# Minibinder mutations against a Hymenobacter tetratricopeptide repeat protein

The target is a tetratricopeptide repeat protein from Hymenobacter.

Target sequence: MSYNESQDCLGQAEAALSHGQYQQAAGQYEAVVTGLGPSAGPARPLTPQASLLVRDYATASRGQSAALARLGEMEAAESTLLTALSRLRGCISNLGTPAAGRAPLLTEYKLCFYALADCYFAGQRTEKLTAYVRRHAPEIQRWAQDLHLVRATPASN

Starting binder, a 94-residue minibinder: NLKGLSKEERKKVRKEERDKRFLAVYKKERKPREAFYKEVNKLQDEIDEMEENGDDEDDIEEVAEEKDKLERPWYKLEDKFLKPMLDILNEPDD

Folding the sequences together gives this model.
């Protein structure tokens, strides 16, 4: 699936979601998740073009989860985000990808992290929410700190 | 033995109080967090679109610098939203 194809599908899915067509939106987001899932693998360093596809994969995963949640399918919404988080963690952990490529992926990871936390919060699943934040928030903080140190280049400040 | 139950009851009360404070912070920070990432994403979407359209590199760099200005003073902005929650969750039970 190309970047233009994924962007077109995301636009259609977003329109369906905004019009309350949640089952249609979930299916259209799922097509992007399935089509781009292989691109969000940890196996090798990402090119800038591949990073754009991973960003679209993460966007589609959040959209699918949101549509599923609107349909009351909360376990599927959770599973979608857990899969996305696992794939994004793999991409971010590949230090062969330059910091400039990893920084947008960390942002996508944070967005998926908060989307799942919001699912637990909305579902009143306090034990899962607190365990989830306690377990994964320190990891996010370490990645952000590591990226900050790598991106800090001039000795002038 | 009532001695053991009193200790476990105290842990339960402290955990419930922590959870209430955690949820209050989570709820309070949710909207500012969403607004912040909406703006970050808007700028990144603009950068991506400009790159796809083959726009001038100097124009793309201007948007990238705007995004950097938003993020750089708060480079650890996850500390802003995550730290208050983590501090509550990591309080000792005793």
């Amino acid at each position: 699936m190309s970047y233009n194809e994924s962007q077109d599908c995301l636009g259609q899915a977003e329109a369906a979601l905004s019009h309350g067509q949640y089952q249609q939106a979930a299916g259209q987001y799922e097509a992007v998740v399935t089509g781009l899932g292989p691109s969000a693998g940890p196996a090798r360093p990402l090119t800038p073009q591949a990073s754009l596809l991973v960003r679209d994969y993460a966007t589609a995963s959040r959209g699918q989860s949101a549509a599923l949640a609107r349909l009351g399918e909360m376990e599927a919404a959770e599973s979608t985000l857990l899969t996305a988080l696992s794939r994004l963690r793999g991409c971010i952990s590949n230090l062969g990808t330059p910091a400039a490529g990893r920084a947008p992926l960390l942002t996508e990871y944070k967005l998926c992290f908060y989307a799942l936390a919001d699912c637990y919060f909305a579902g009143q699943r306090t034990e899962k929410l607190t365990a989830y934040v306690r377990r994964h928030a320190p990891e996010i903080q370490r990645w952000a700190q590591d990226l900050h140190l790598v991106r800090a280049t001039p000795a002038s400040n | 033995n009532l001695k053991g139950l009193s200790k476990e009851e105290r842990k339960k009360v402290r955990k419930e109080e922590r959870d209430k404070r955690f949820l209050a912070v989570y709820k309070k920070e949710r909207k500012p967090r969403e607004a912040f990432y909406k703006e970050v994403n808007k700028l990144q979407d603009e950068i991506d679109e400009m790159e796809e359209n083959g726009d001038d590199e100097d124009d793309i760099e201007e948007v990238a610098e705007e995004k950097d200005k938003l993020e750089r003073p708060w480079y650890k902005l996850e500390d802003k939203f995550l730290k208050p929650m983590l501090d509550i969750l990591n309080e000792p039970d005793d």

All structures and mutation effects described here come from computational prediction, and none is measured.

## Design 1: E52L

Predicted affinity after E52L stands above that of the starting binder. The glutamate in the binder's first helix rests against target Y3. Leucine keeps that contact and also reaches the target's own L52, so a nonpolar side chain probably suits this hydrophobic patch better than a charged one. This design becomes the running best.

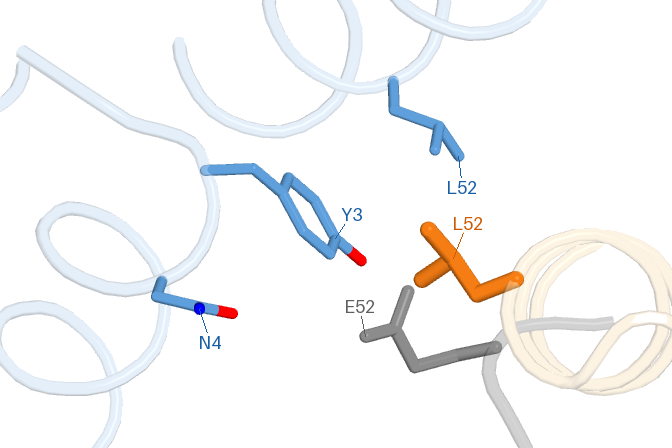
E52L near target Y3, N4 and L52, with the old side chain in gray, the new one in orange and target residues in blue. These views use one predicted model apiece and draw its polar contacts as dashes; the text follows the consensus of the predictions, so the two can differ.

## Design 2: R72E

Compared with the running best, R72E is computed to be flat for binding. Arginine and glutamate both only graze target H148 from the binder's second helix, which may explain why reversing the charge matters so little. R72 stays.

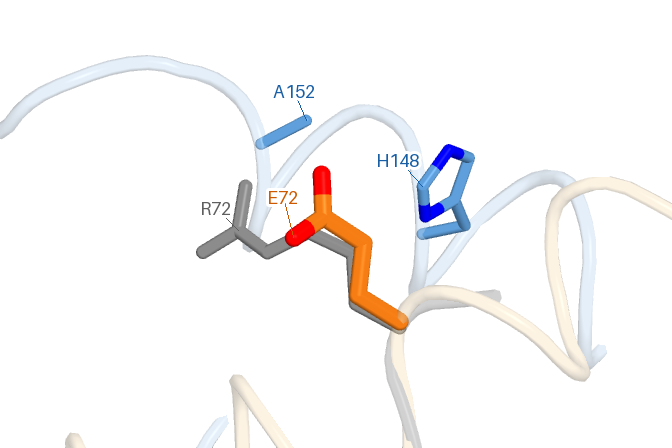
R72E near target H148 and A152.

## Design 3: L86F

If the binder carries L86F, it is expected to bind just as strongly. The leucine in the second helix lies against target A137 and P138, and phenylalanine extends this contact to R134. The site appears to accept the larger ring without rewarding it, and L86 is retained.

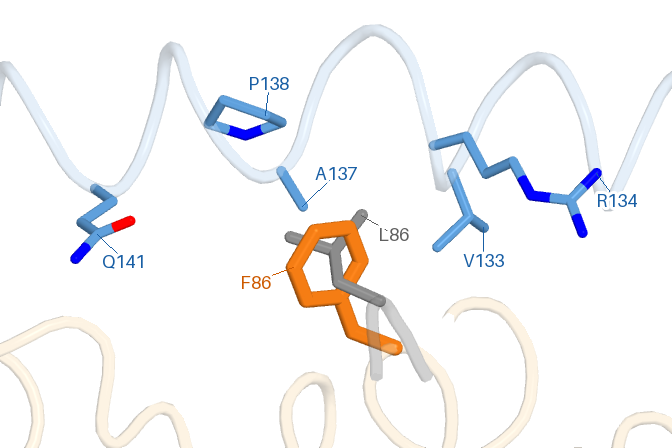
L86F with target V133, R134, A137, P138 and Q141.

## Design 4: K76L

For the K76L variant, predicted affinity holds steady. Like the lysine, leucine only brushes target H148 from the second helix, so its hydrophobic surface probably finds little to bury against. The mutation is dropped.

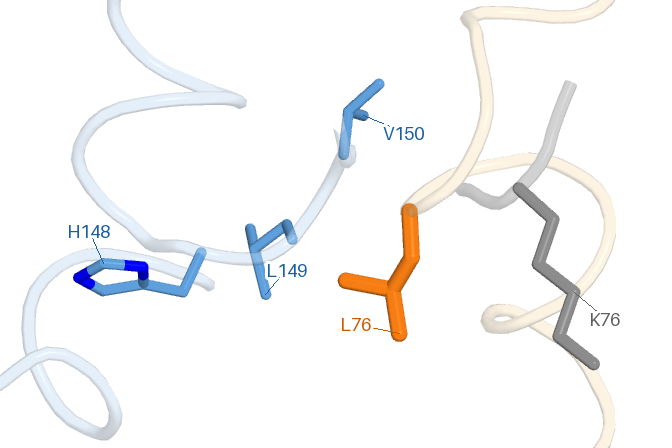
K76L near target H148, L149 and V150, with the old binder superimposed on the new pose.

## Design 5: K76E

Incorporating K76E is predicted to leave affinity essentially unchanged. The faint contact with target H148 disappears. Binder E71 loses its salt bridge to target R151 and binder Y75 leaves target A144 and H148, while binder D79 gains a hydrogen bond to target Y114. With positive, nonpolar and negative side chains performing alike, position 76 seems peripheral. K76 stays.

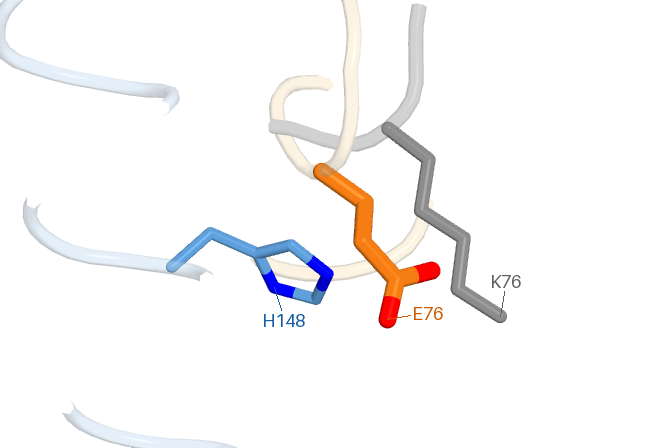
K76E beside target H148.

## Design 6: F81L

The F81L change hurts predicted binding. The phenylalanine only skims target Y114, and leucine has no lasting target contact. Binder E78 gains a hydrogen bond to Y114, but binder E71 and Y75 lose their polar links to target R151, and Y75 leaves target A144. Similar losses are tolerated with K76E, so the contacts do not fully explain the decline. The ring may help position the second helix, and F81 is kept.

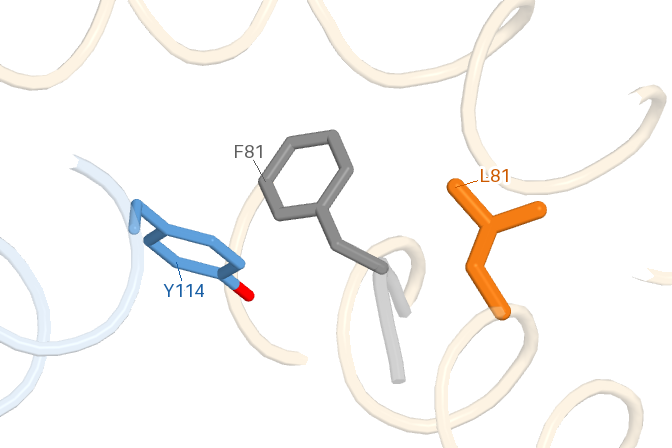
F81L beside target Y114.

## Design 7: V40D and D48I

Predicted affinity after V40D and D48I stands above that of the running best. In the first helix, V40D gives up a marginal contact with target T107. At position 48, aspartate touches target L52 and forms a salt bridge with R55, whereas isoleucine makes nonpolar contact with both. Covering the leucine and the arginine's aliphatic stem may be worth more than the ion pair.

Elsewhere, binder Y26 gains a hydrogen bond to the backbone of target A117, binder E78 gains one to target Y114, and binder Y75 meets target L149. Binder D19 moves away from the like-charged target E127, while binder Y37 and Q44 lose packing with target K110 and P104, respectively. Neither mutation can be credited alone, and both enter the running best.

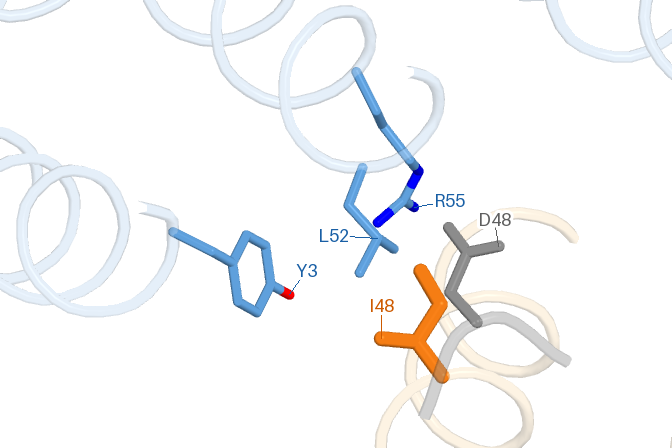
D48I with target Y3, L52 and R55.

## Design 8: K27A and D79Y

Against the running best, K27A with D79Y is computed to be flat for binding. Shortening K27 in the first helix removes most of its contact with target F121. In the second helix, tyrosine replaces the aspartate's hydrogen bond to target Q141 with packing against Q141 and T153, plus a hydrogen bond to T153. The effects may be small or may cancel, and neither mutation is kept.

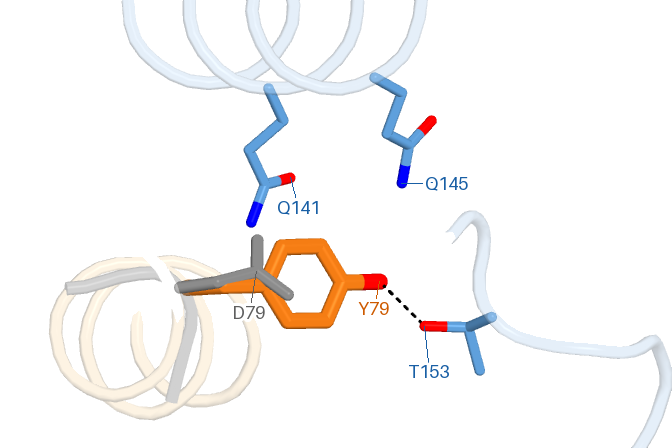
D79Y with target Q141, Q145 and T153.

## Design 9: E34K and D79Y

With E34K and D79Y, the binder is expected to hold the target just as strongly. Lysine turns a close approach of like charges, binder E34 and target D118, into a salt bridge, while Y79 leans on target Q141. Binder R30 and R33 already pair with D118, so a further positive charge may add little. The running best is unchanged.

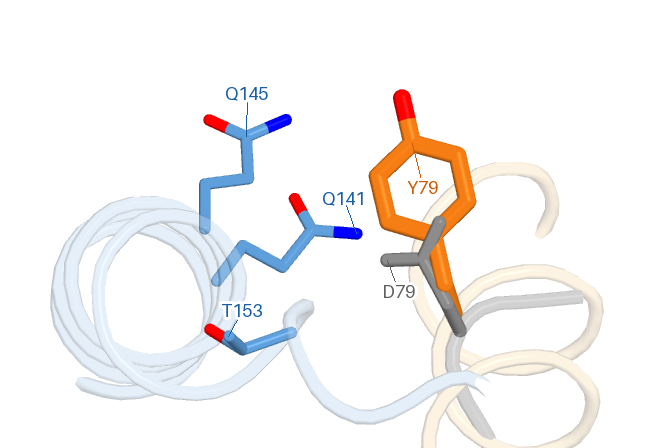
D79Y near target Q141, Q145 and T153.

## Design 10: R30M and D79Y

For the R30M and D79Y variant, modelled affinity holds steady. Methionine keeps the arginine's contact with target F121 but loses its salt bridge to D118, and Y79 again meets target Q141. Binder E34 moves away from D118 and binder E29 gains a hydrogen bond to target Y114, which may offset the lost ion pair. Both mutations are dropped.

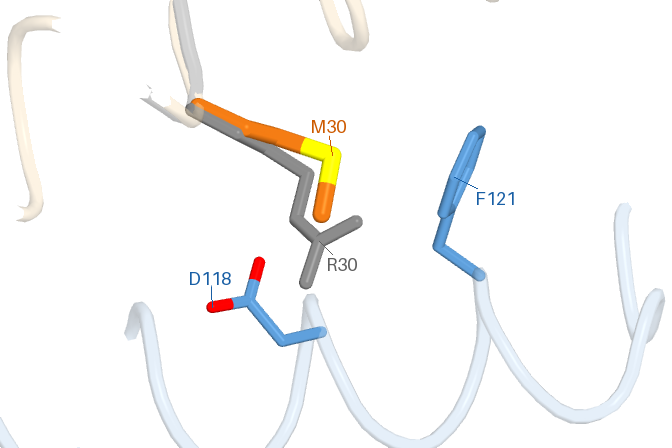
R30M with target D118 and F121.

## Design 11: F22I

Incorporating F22I is predicted to reduce affinity sharply. From the first helix, phenylalanine spans target L129, T130 and V133, but isoleucine reaches only T130. Binder Y26 gains contact with target D118, while binder Y75, L82 and L89 lose contact with target L149, Q141 and T130, respectively. The smaller, branched side chain probably leaves this hydrophobic site underfilled and unsettles the second helix as well. F22 stays.

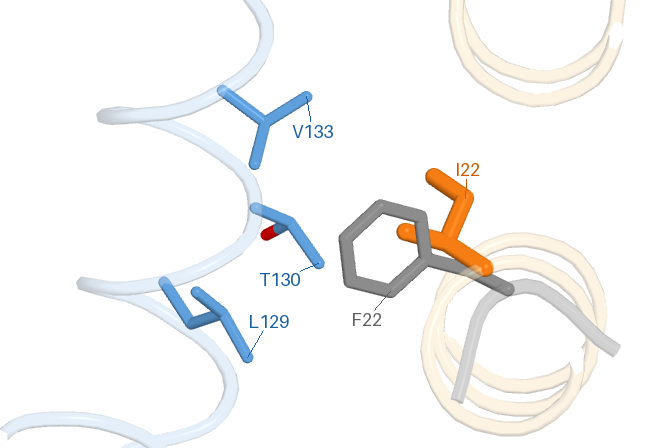
F22I with target L129, T130 and V133.

## Design 12: I48D and L86F

The combined I48D and L86F change hurts predicted binding. Aspartate restores the salt bridge to target R55 and still touches target L52. Phenylalanine keeps target P138 but exchanges V133 and A137 for R134. Binder Y37 also loses a hydrogen bond to target K110, and binder Y75 shifts from target L149 to H148.

Because L86F alone is neutral in Design 3, losing I48 is the likelier cause, although the ring sits differently here and may contribute. Neither mutation is kept.

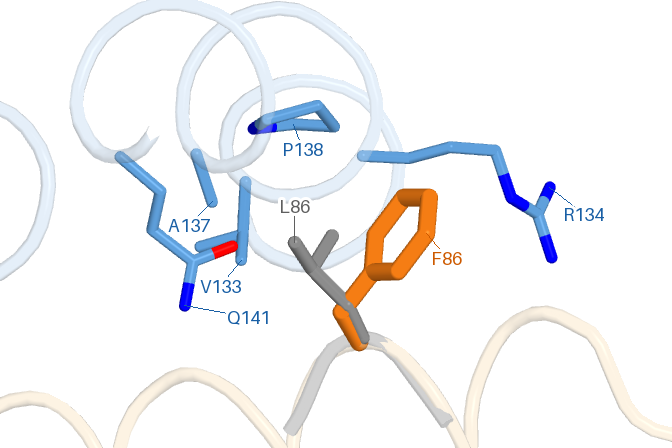
L86F among target V133, R134, A137, P138 and Q141.

## Design 13: E34Q and Y75F

Predicted affinity after E34Q and Y75F is level with that of the running best. Glutamine replaces the repulsion from target D118 with a hydrogen bond. Without its hydroxyl, the ring at position 75 leaves target L149 and only grazes K110, while binder E78 gains packing against target Y114. Gains and losses may balance, and the pair is dropped.

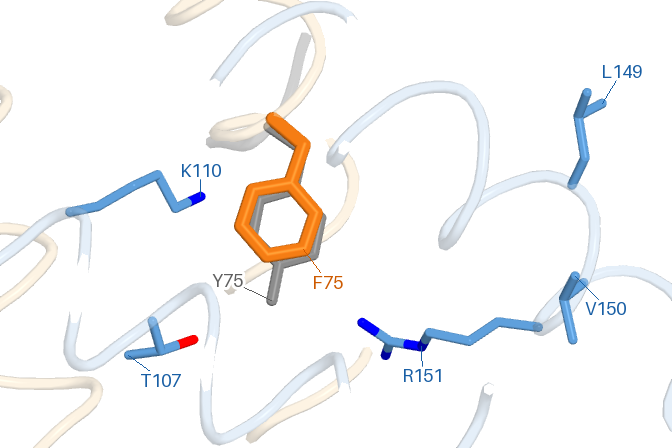
Y75F near target T107, K110, L149, V150 and R151.

## Design 14: D79Y

D79Y alone is computed to be flat for binding relative to the running best. Tyrosine trades the hydrogen bond to target Q141 for packing against the same residue, apparently an even exchange. This suggests that K27A, E34K and R30M, its earlier partners, also have little effect. D79 stays.

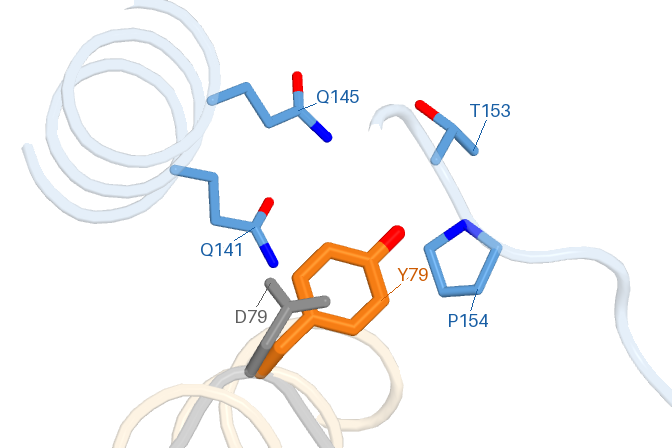
D79Y with target Q141, Q145, T153 and P154.

## Design 15: L89V

If the binder carries L89V, it is predicted to bind about as strongly. Late in the second helix, valine no longer reaches target V133, but it keeps contact with T130 and R134 and the backbone hydrogen bond to R134. These remaining interactions seem sufficient. L89 is retained.

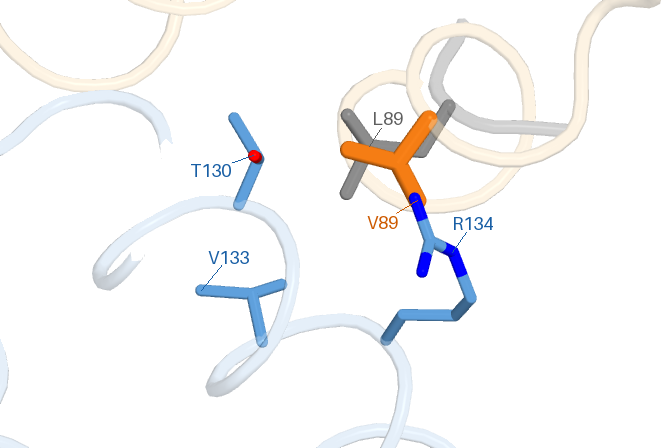
L89V with target T130, V133 and R134.

## Design 16: K15Q and L52V

For the K15Q and L52V variant, predicted affinity holds steady. Glutamine gives up the salt bridge to target E127, and valine falls short of target Y3. The contacts do not explain why these losses cost so little, though the benefit of E52L may lie partly in removing the glutamate. Neither mutation is kept.

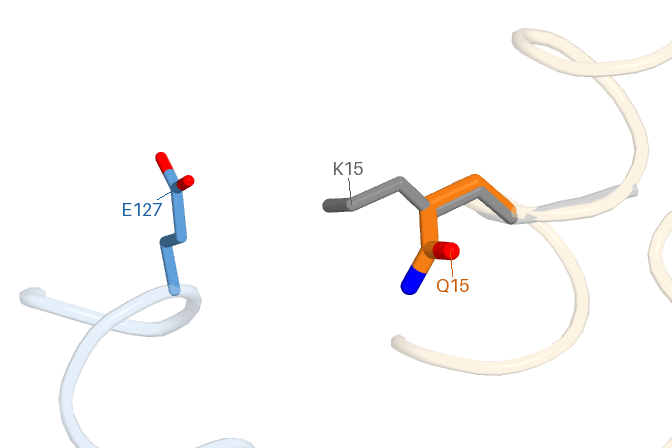
K15Q beside target E127.

## Design 17: L52M and D87A

Incorporating L52M and D87A is expected to make little difference to affinity. Methionine preserves the nonpolar contact with target Y3, and binder position 87 stays clear of the target as either residue. Binder L89 loses its backbone hydrogen bond to target R134 without evident cost. The running best is unchanged.

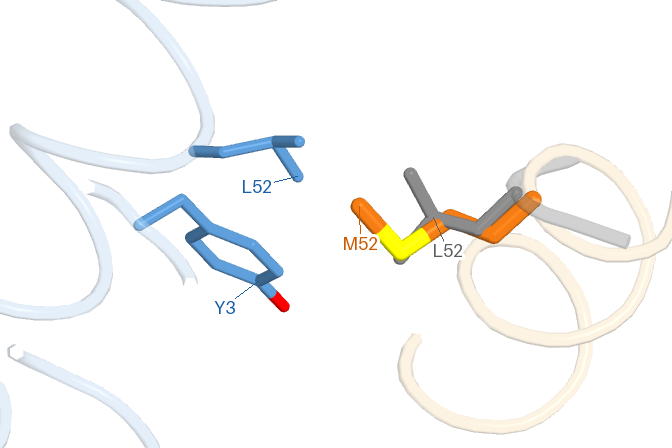
L52M with target Y3 and L52.

## Final design

The best overall is Design 7, which carries V40D, D48I and E52L. It is predicted to bind far more strongly than the starting binder, and its interface is modelled with confidence.

Final sequence: NLKGLSKEERKKVRKEERDKRFLAVYKKERKPREAFYKEDNKLQDEIIEMELNGDDEDDIEEVAEEKDKLERPWYKLEDKFLKPMLDILNEPDD

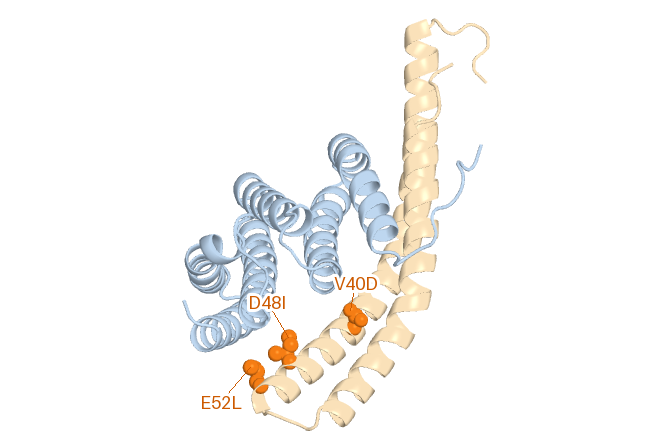
The final complex, with the target in pale blue, the binder in pale orange and side chains that differ from the start as orange spheres.

## What the target wants from a binder

The predictions favor a large aromatic ring at binder position 22, covering target L129, T130 and V133, and phenylalanine at 81, perhaps as structural support. They also favor nonpolar side chains facing target Y3, L52 and R55. Leucine works at binder position 52, where valine and methionine appear tolerated, and isoleucine seems preferable at 48, although it is never tested alone.

In the modelled center of the interface, binder Y26 lies against target A117, F121 and L129 and hydrogen-bonds to D118. Binder R33 pairs with target D118, while binder Y37 and E78 engage target K110 and Y114. These residues are never mutated, so their importance is inferred from contacts only. Binder L86 and L89 add nonpolar cover from target T130 to P138, with some latitude in size.

The predictions argue against shrinking F22 or F81, against glutamate at 52 and probably against aspartate at 48, even with its salt bridge. Changing the charge at binder positions 15, 27, 30, 34, 72, 76, 79 or 87 brings no predicted gain in the designs tried.